Target, a DUF3489 domain-containing protein from Pseudomonadota: MTKLGQIHALLASPSGASLATLCDATGWQSHSVRAALTGLRKGGKVIEKSKGEDGTTLYRLVAKTEAGQ

Starting nanobody, numbered sequentially: QVQLVESGGGVVQTGDSLMLSCTVSGHISSTSLEGWFRQTPRKQREFVAAIIVSSGTPIYGNSVKGRFTVSRDNAKNMVYLRMNSLKPEDTAVYFCAVIHVFPVSGGPYRVYFYWGQGTQVTVSS

Predicted complex (target, then binder):
Amino acid sequence: MTKLGQIHALLASPSGASLATLCDATGWQSHSVRAALTGLRKGGKVIEKSKGEDGTTLYRLVAKTEAGQ
Amino acid sequence: QVQLVESGGGVVQTGDSLMLSCTVSGHISSTSLEGWFRQTPRKQREFVAAIIVSSGTPIYGNSVKGRFTVSRDNAKNMVYLRMNSLKPEDTAVYFCAVIHVFPVSGGPYRVYFYWGQGTQVTVSS
Repeated sequence: MTKLGQIHALLASPSGASLATLCDATGWQSHSVRAALTGLRKGGKVIEKSKGEDGTTLYRLVAKTEAGQ
Repeated sequence: QVQLVESGGGVVQTGDSLMLSCTVSGHISSTSLEGWFRQTPRKQREFVAAIIVSSGTPIYGNSVKGRFTVSRDNAKNMVYLRMNSLKPEDTAVYFCAVIHVFPVSGGPYRVYFYWGQGTQVTVSS
């Protein structure tokens, strides 16, 4: 599984994921993860922000990529 | 199809440890994550921990990092969640999950979730 695939999986989850979780999954620094999020947005994906219970920013992919479901 | 069966939930005291188990059966891909989510009433399922099947790399949610350990037994096709230093805030229904990630030609990934039935964990103060 590619690093971008890992990011997709976590962003697609019901609550999305924090930047820290995405960094831990990929082994990337925060600037590299932010660049990947920008790349997804430029590719037409909608990524929304929300706040978790502790005030942590969560990123979630709004549009599903599931085909044949 | 993927079938998921959780076990190990129960009622414990603050500070206790508990281990959850999940048997993962059916078509399992190396392009998957296997792990755990949890849910309280009126909230969406929160990511707890997962293992990237291809590498064995664990991933943790912020609220559990350092306290919980996710692991996988490849021979038994089981995934585990060891929960240490439990707090009342950890009270939830814990769901075993498989996340299939499929690359598509010239396009985005397809992401599909499989869920178990859930097991209740209650941490008394």

All structures and effects on binding described here were computed, not measured.

## Mutant 1

L33I changed a CDR1 leucine resting on target Met1, and F113S a CDR3 ring lying against target Ala12 and Ser13. Computed binding fell sharply. No reliable pose emerged, so losing the ring is only a plausible cause.

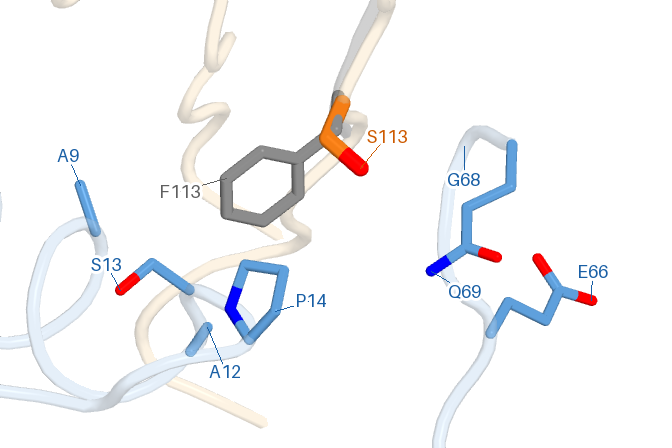
F113S near target Ala12, Ser13 and Pro14, with the old side chain gray, the new one orange and target residues blue. Only one of the repeated predictions is pictured each time, with dashes for its possible hydrogen bonds; the text follows the consensus of the predictions, so the two can differ.

## Mutant 2

The starting design, still the template, received S32A, I52Q, S54A and Y109R. Both serines had grazed target Met1, and Ile52 in CDR2 had touched target Gln6. Tyr109 in CDR3 had hydrogen-bonded to target Thr2 and covered helix residues Leu4, Gly5 and His8. The mutant was predicted to bind more weakly. Gln52 hydrogen-bonded to Gln6, but Arg109 kept only His8 and binder Val101 lost Gly5, suggesting poorer coverage of the helix.

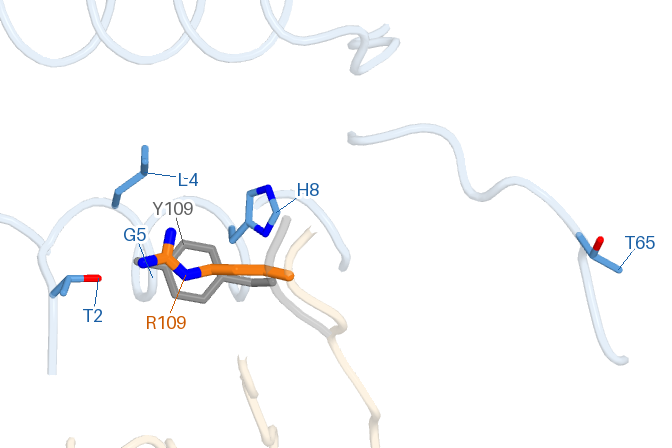
Y109R with target Thr2, Leu4, Gly5 and His8.

## Mutant 3

V111P and F113L altered CDR3 where Val111 met target His8, Ala9 and Ala12, and Phe113 met Ala12 and Ser13. The modelled interface deteriorated severely, leaving no dependable pose. Proline may have distorted the loop's backbone.

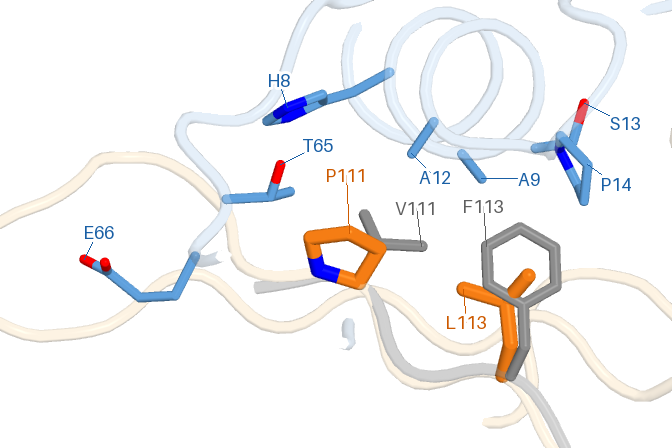
V111P and F113L near target His8, Ala9, Ala12 and Ser13.

## Mutant 4

V101G removed a CDR3 side chain touching target Met1, Gly5 and Ala9, while Y109H replaced the ring over Leu4, Gly5 and His8. The pair underperformed badly in silico. Its placement was uncertain, but glycine could have left a cavity and loosened the loop.

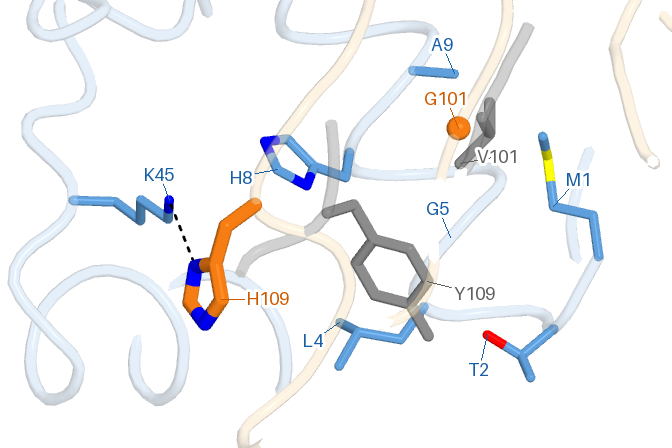
V101G and Y109H beside target Met1, Leu4, Gly5, His8 and Ala9.

## Mutant 5

L33D and V101S replaced two hydrophobic residues that shared target Met1, with Val101 also reaching Gly5 and Ala9. Predicted binding was far weaker, and no trustworthy pose resulted. Burying a charge and a hydroxyl against this nonpolar patch was probably costly.

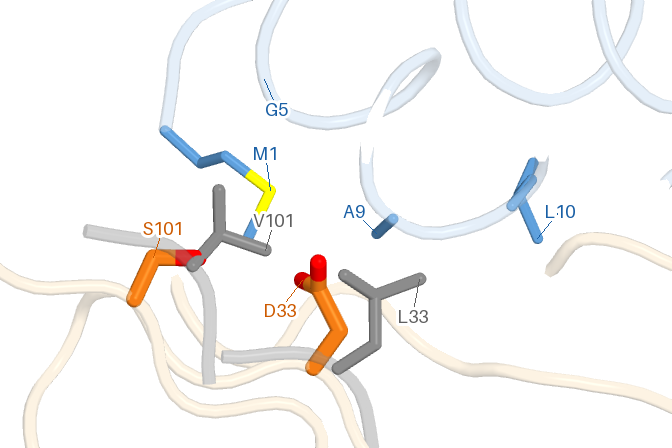
L33D and V101S overlaid on the template's pose, near target Met1, Gly5 and Ala9.

## Mutant 6

This mutant combined L33I, I99M, V111K and Y112N. Leu33 had contacted target Met1, Ile99 target Ala9, and Val111 target His8, Ala9 and Ala12, while Tyr112 had skimmed target Glu66. Computed binding dropped steeply. Without a credible pose the cause stayed open, although lysine seemed ill suited to valine's compact site.

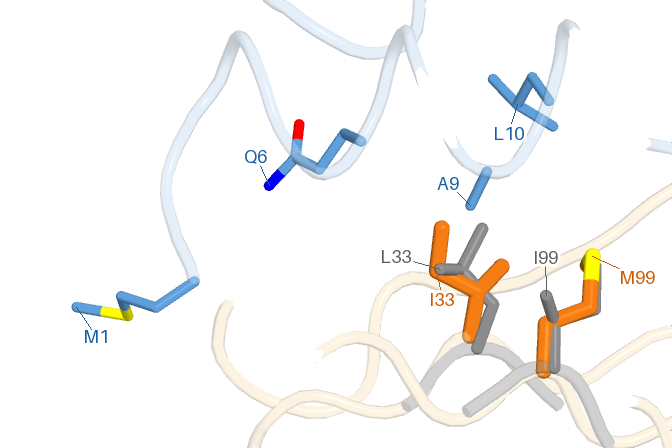
L33I and I99M with target Met1, Gln6, Ala9 and Leu10.

## Mutant 7

I59D changed the CDR2 residue against target Ala25, and Y109R the tyrosine over target Leu4, Gly5 and His8. The mutant was predicted to bind much more weakly and could not be placed reliably. Repulsion between Asp59 and target Asp24 may have compounded the loss of the ring.

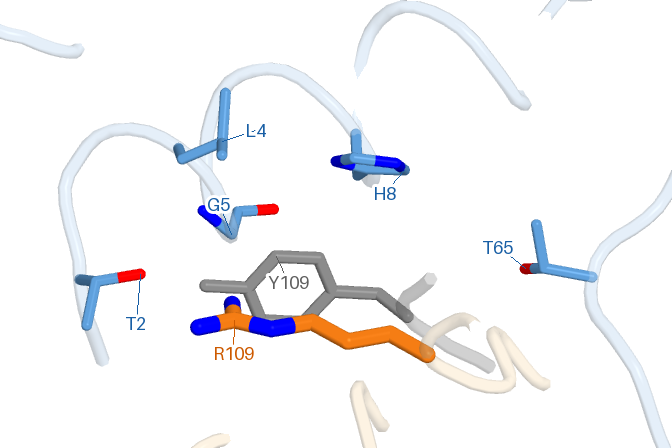
Y109R overlaid on the template's pose, near target Leu4, Gly5 and His8.

## Mutant 8

S54T altered a serine at the edge of target Met1, and F113L the ring on target Ala12 and Ser13. The modelled interface deteriorated. Thr54 stayed marginal, while Leu113 instead engaged target Thr65, Glu66 and Gly68. Binder Arg45, Phe47 and Val111 each lost a contact, so phenylalanine may have helped seat the surrounding surface.

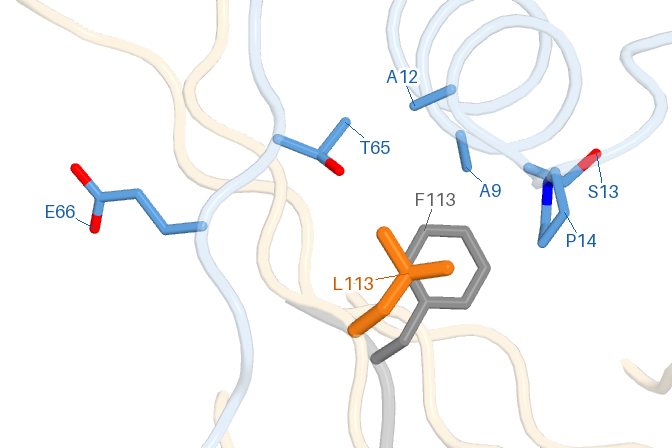
F113L with target Ala12, Ser13, Thr65 and Glu66.

## Mutant 9

The changes were S32V, R110N, V111N and Y112S. Val111 had sat against target His8, Ala9 and Ala12, Ser32 and Tyr112 had brushed target Met1 and Glu66 respectively, and Arg110 had lacked a stable partner. Computed binding went down. Val32 reached target Met1, Gln6 and Ala9, but Asn111 retained only His8, and binder Leu33 and Val101 lost Met1 and Gly5 respectively. The lost nonpolar packing probably outweighed the gains.

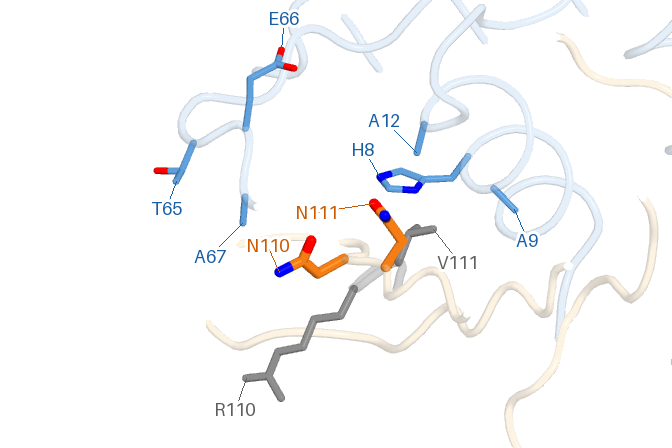
V111N and R110N near target His8, Ala9 and Ala12.

## Mutant 10

S30F changed a CDR1 serine with no lasting contact, and F113L the ring against target Ala12 and Ser13. The mutant underperformed in silico. Phe30 and Leu113 only grazed the target, and binder Arg45 lost a hydrogen bond to target Ser15. Leucine apparently could not fill the ring's space.

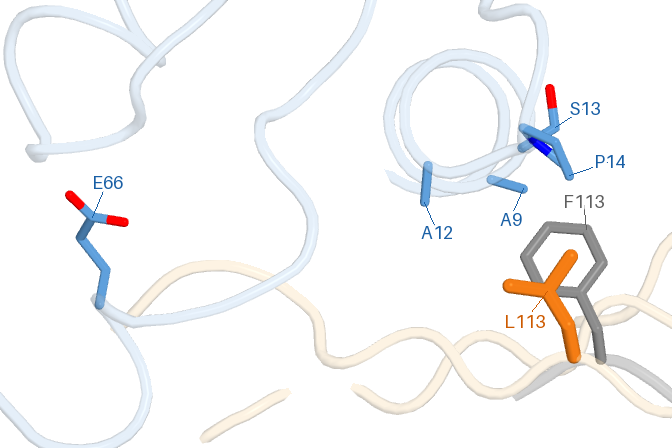
F113L beside target Ala12, Ser13 and Pro14.

## Mutant 11

T31N replaced a CDR1 threonine lightly touching target Met1, and I52V shortened the side chain on target Gln6. The mutant was predicted to bind more tightly and became the template. Asn31 settled against Met1, Val52 kept Gln6, and binder Arg45 gained a backbone-to-backbone hydrogen bond with target Ser15. Closer contact with Met1 may have helped, though neither change was tested alone.

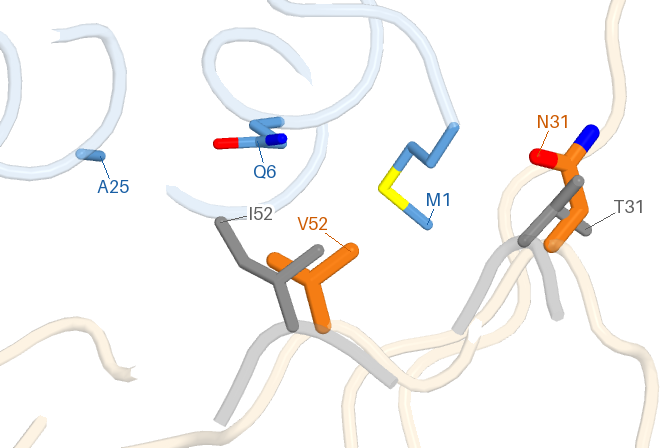
T31N and I52V with target Met1, Gln6 and Ala25.

## Mutant 12

G107T and P108D changed adjacent CDR3 residues. Gly107 had made no consistent contact, and Pro108 had leaned on target Lys45. Computed binding went up, and both changes were carried forward. Thr107 met target Leu4 and Asp108 formed a salt bridge with Lys45, so added packing and complementary charge could both have contributed.

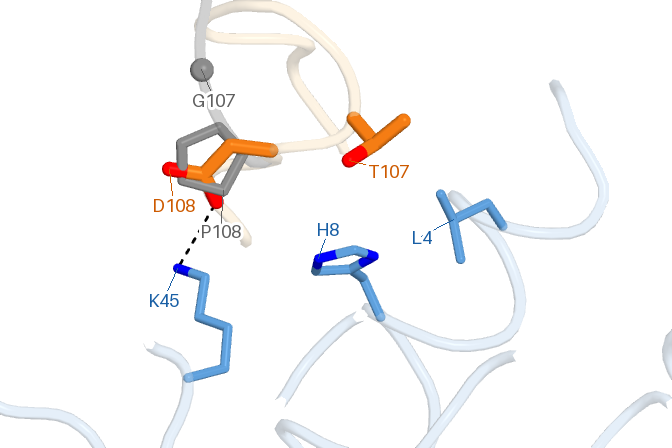
G107T and P108D near target Leu4, His8 and Lys45.

## Mutant 13

I59F enlarged the residue on target Ala25, while F113L replaced the ring on target Ala12 and Ser13. Predicted binding weakened. Phe59 spread across target Leu10, Thr21, Asp24 and Ala25, but Leu113 held only Ser13, and binder Gln44 and Arg45 lost contacts with the target's Pro14–Ser15 loop. The resemblance to mutants 8 and 10 pointed to F113L, leaving the effect of Phe59 unresolved.

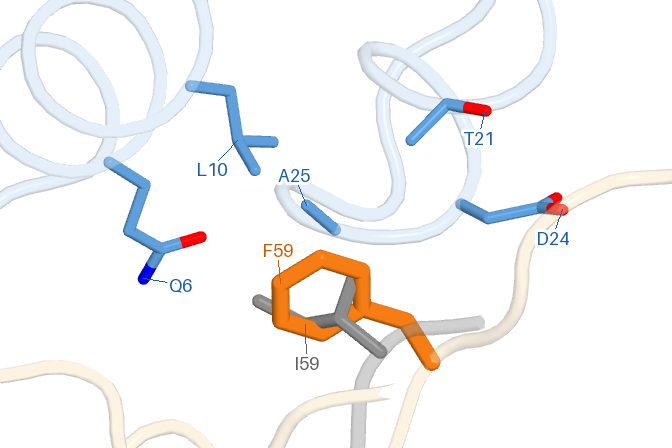
I59F with target Leu10, Thr21, Asp24 and Ala25.

## Mutant 14

Y109H exchanged the ring that hydrogen-bonded to target Thr2 and covered Leu4, Gly5 and His8, and R110Q changed a residue without a steady partner. Computed binding was essentially unchanged, and the template was kept. His109 preserved the packing and hydrogen-bonded to target His8 instead. A smaller ring thus seemed adequate, implicating V101G in mutant 4.

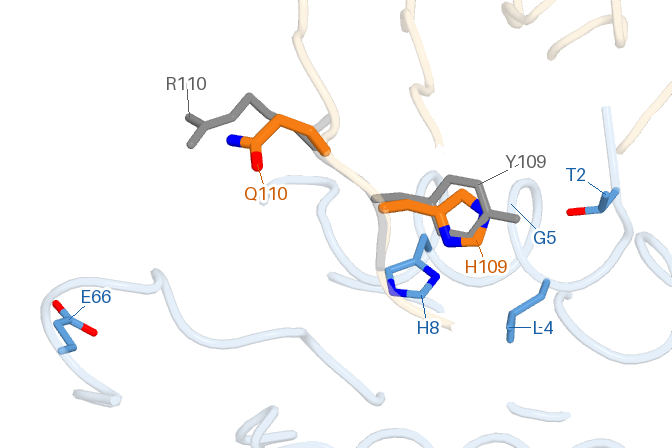
Y109H and R110Q near target Thr2, Leu4, Gly5 and His8.

## Mutant 15

N31I, L33I, I99G and R110L came together. Asn31 and Leu33 had contacted target Met1, Ile99 had rested on target Ala9, and Arg110 had been unengaged. The modelled interface deteriorated greatly. Ile31 and Gly99 lost their contacts, Ile33 shifted to target Ala9 and Leu10, and binder Gln44 and Arg45 stopped packing against target Pro14. Losing support at Met1 and beneath CDR3 may have tilted the nanobody.

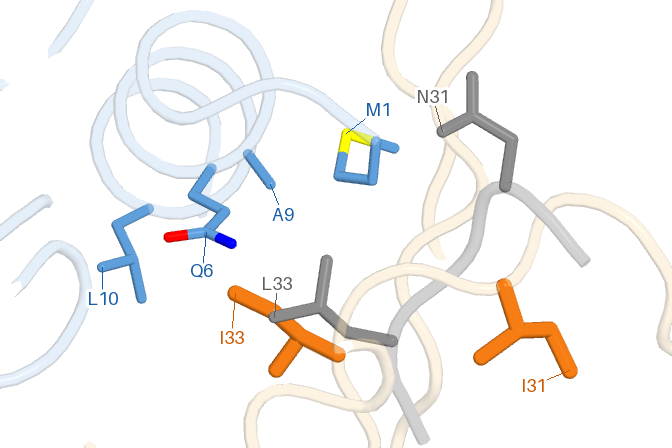
N31I and L33I with target Met1, Ala9 and Leu10.

## Mutant 16

V52K, S54D and T57K in CDR2 accompanied Y109F. Val52 had touched target Gln6, Ser54 had hydrogen-bonded to the backbone of target Met1, and Thr57 had no regular partner. Tyr109 had bonded to target Thr2 while covering Leu4, Gly5 and His8. The mutant outperformed the template in silico and replaced it.

Lys52 hydrogen-bonded to Gln6 and the backbone of target Ala25, plausibly offsetting its closeness to the positively charged target Lys3. Asp54 kept the Met1 bond, and Lys57 remained unengaged. Phe109 retained the helix packing without the Thr2 bond, suggesting that the hydroxyl was dispensable.

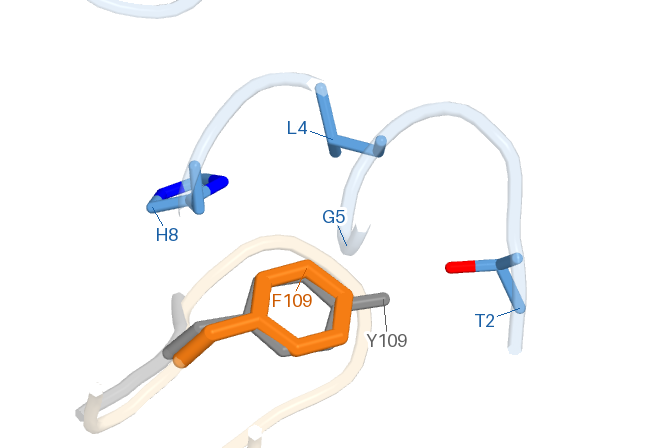
Y109F beside target Thr2, Leu4, Gly5 and His8.

## The final design and what the predictions favored

Mutant 16 was the best design, with a confidently modelled interface and far tighter predicted binding than the start. It carried T31N, I52K, S54D, T57K, G107T, P108D and Y109F.

Final sequence: QVQLVESGGGVVQTGDSLMLSCTVSGHISSNSLEGWFRQTPRKQREFVAAIKVDSGKPIYGNSVKGRFTVSRDNAKNMVYLRMNSLKPEDTAVYFCAVIHVFPVSGTDFRVYFYWGQGTQVTVSS

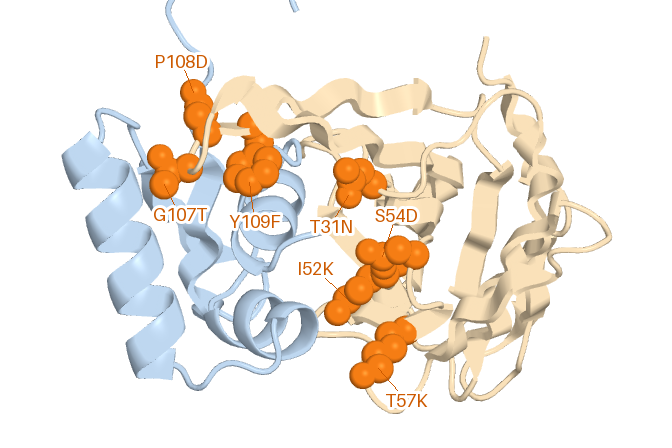
The final complex, with the target pale blue, the binder pale orange and side chains that differ from the start as orange spheres.

The predictions favored nonpolar coverage of the target from Met1 to Ser13, using binder Leu33, Ile99, Val101 and Val111, a ring at 109 and phenylalanine at 113. Around this core, they favored polar residues with nearby target partners: Asn31 and Asp54 at Met1, Lys52 at Gln6 and Ala25, Thr107 at Leu4, and Asp108 opposite Lys45. These arrived in groups, so their separate contributions remained uncertain.

The unchanged framework carried the rest of the interface. Binder Phe37, Gln44, Arg45 and Trp115 surrounded target Pro14, and Phe47 covered target Leu10 and Thr21. Binder Lys43 and Lys65 formed salt bridges with target Glu53 and Asp24 respectively.

The predictions disfavored combinations that put glycine, proline, or polar or charged side chains at the core's aliphatic positions, as well as those with isoleucine at 33, arginine at 109, or leucine or serine at 113.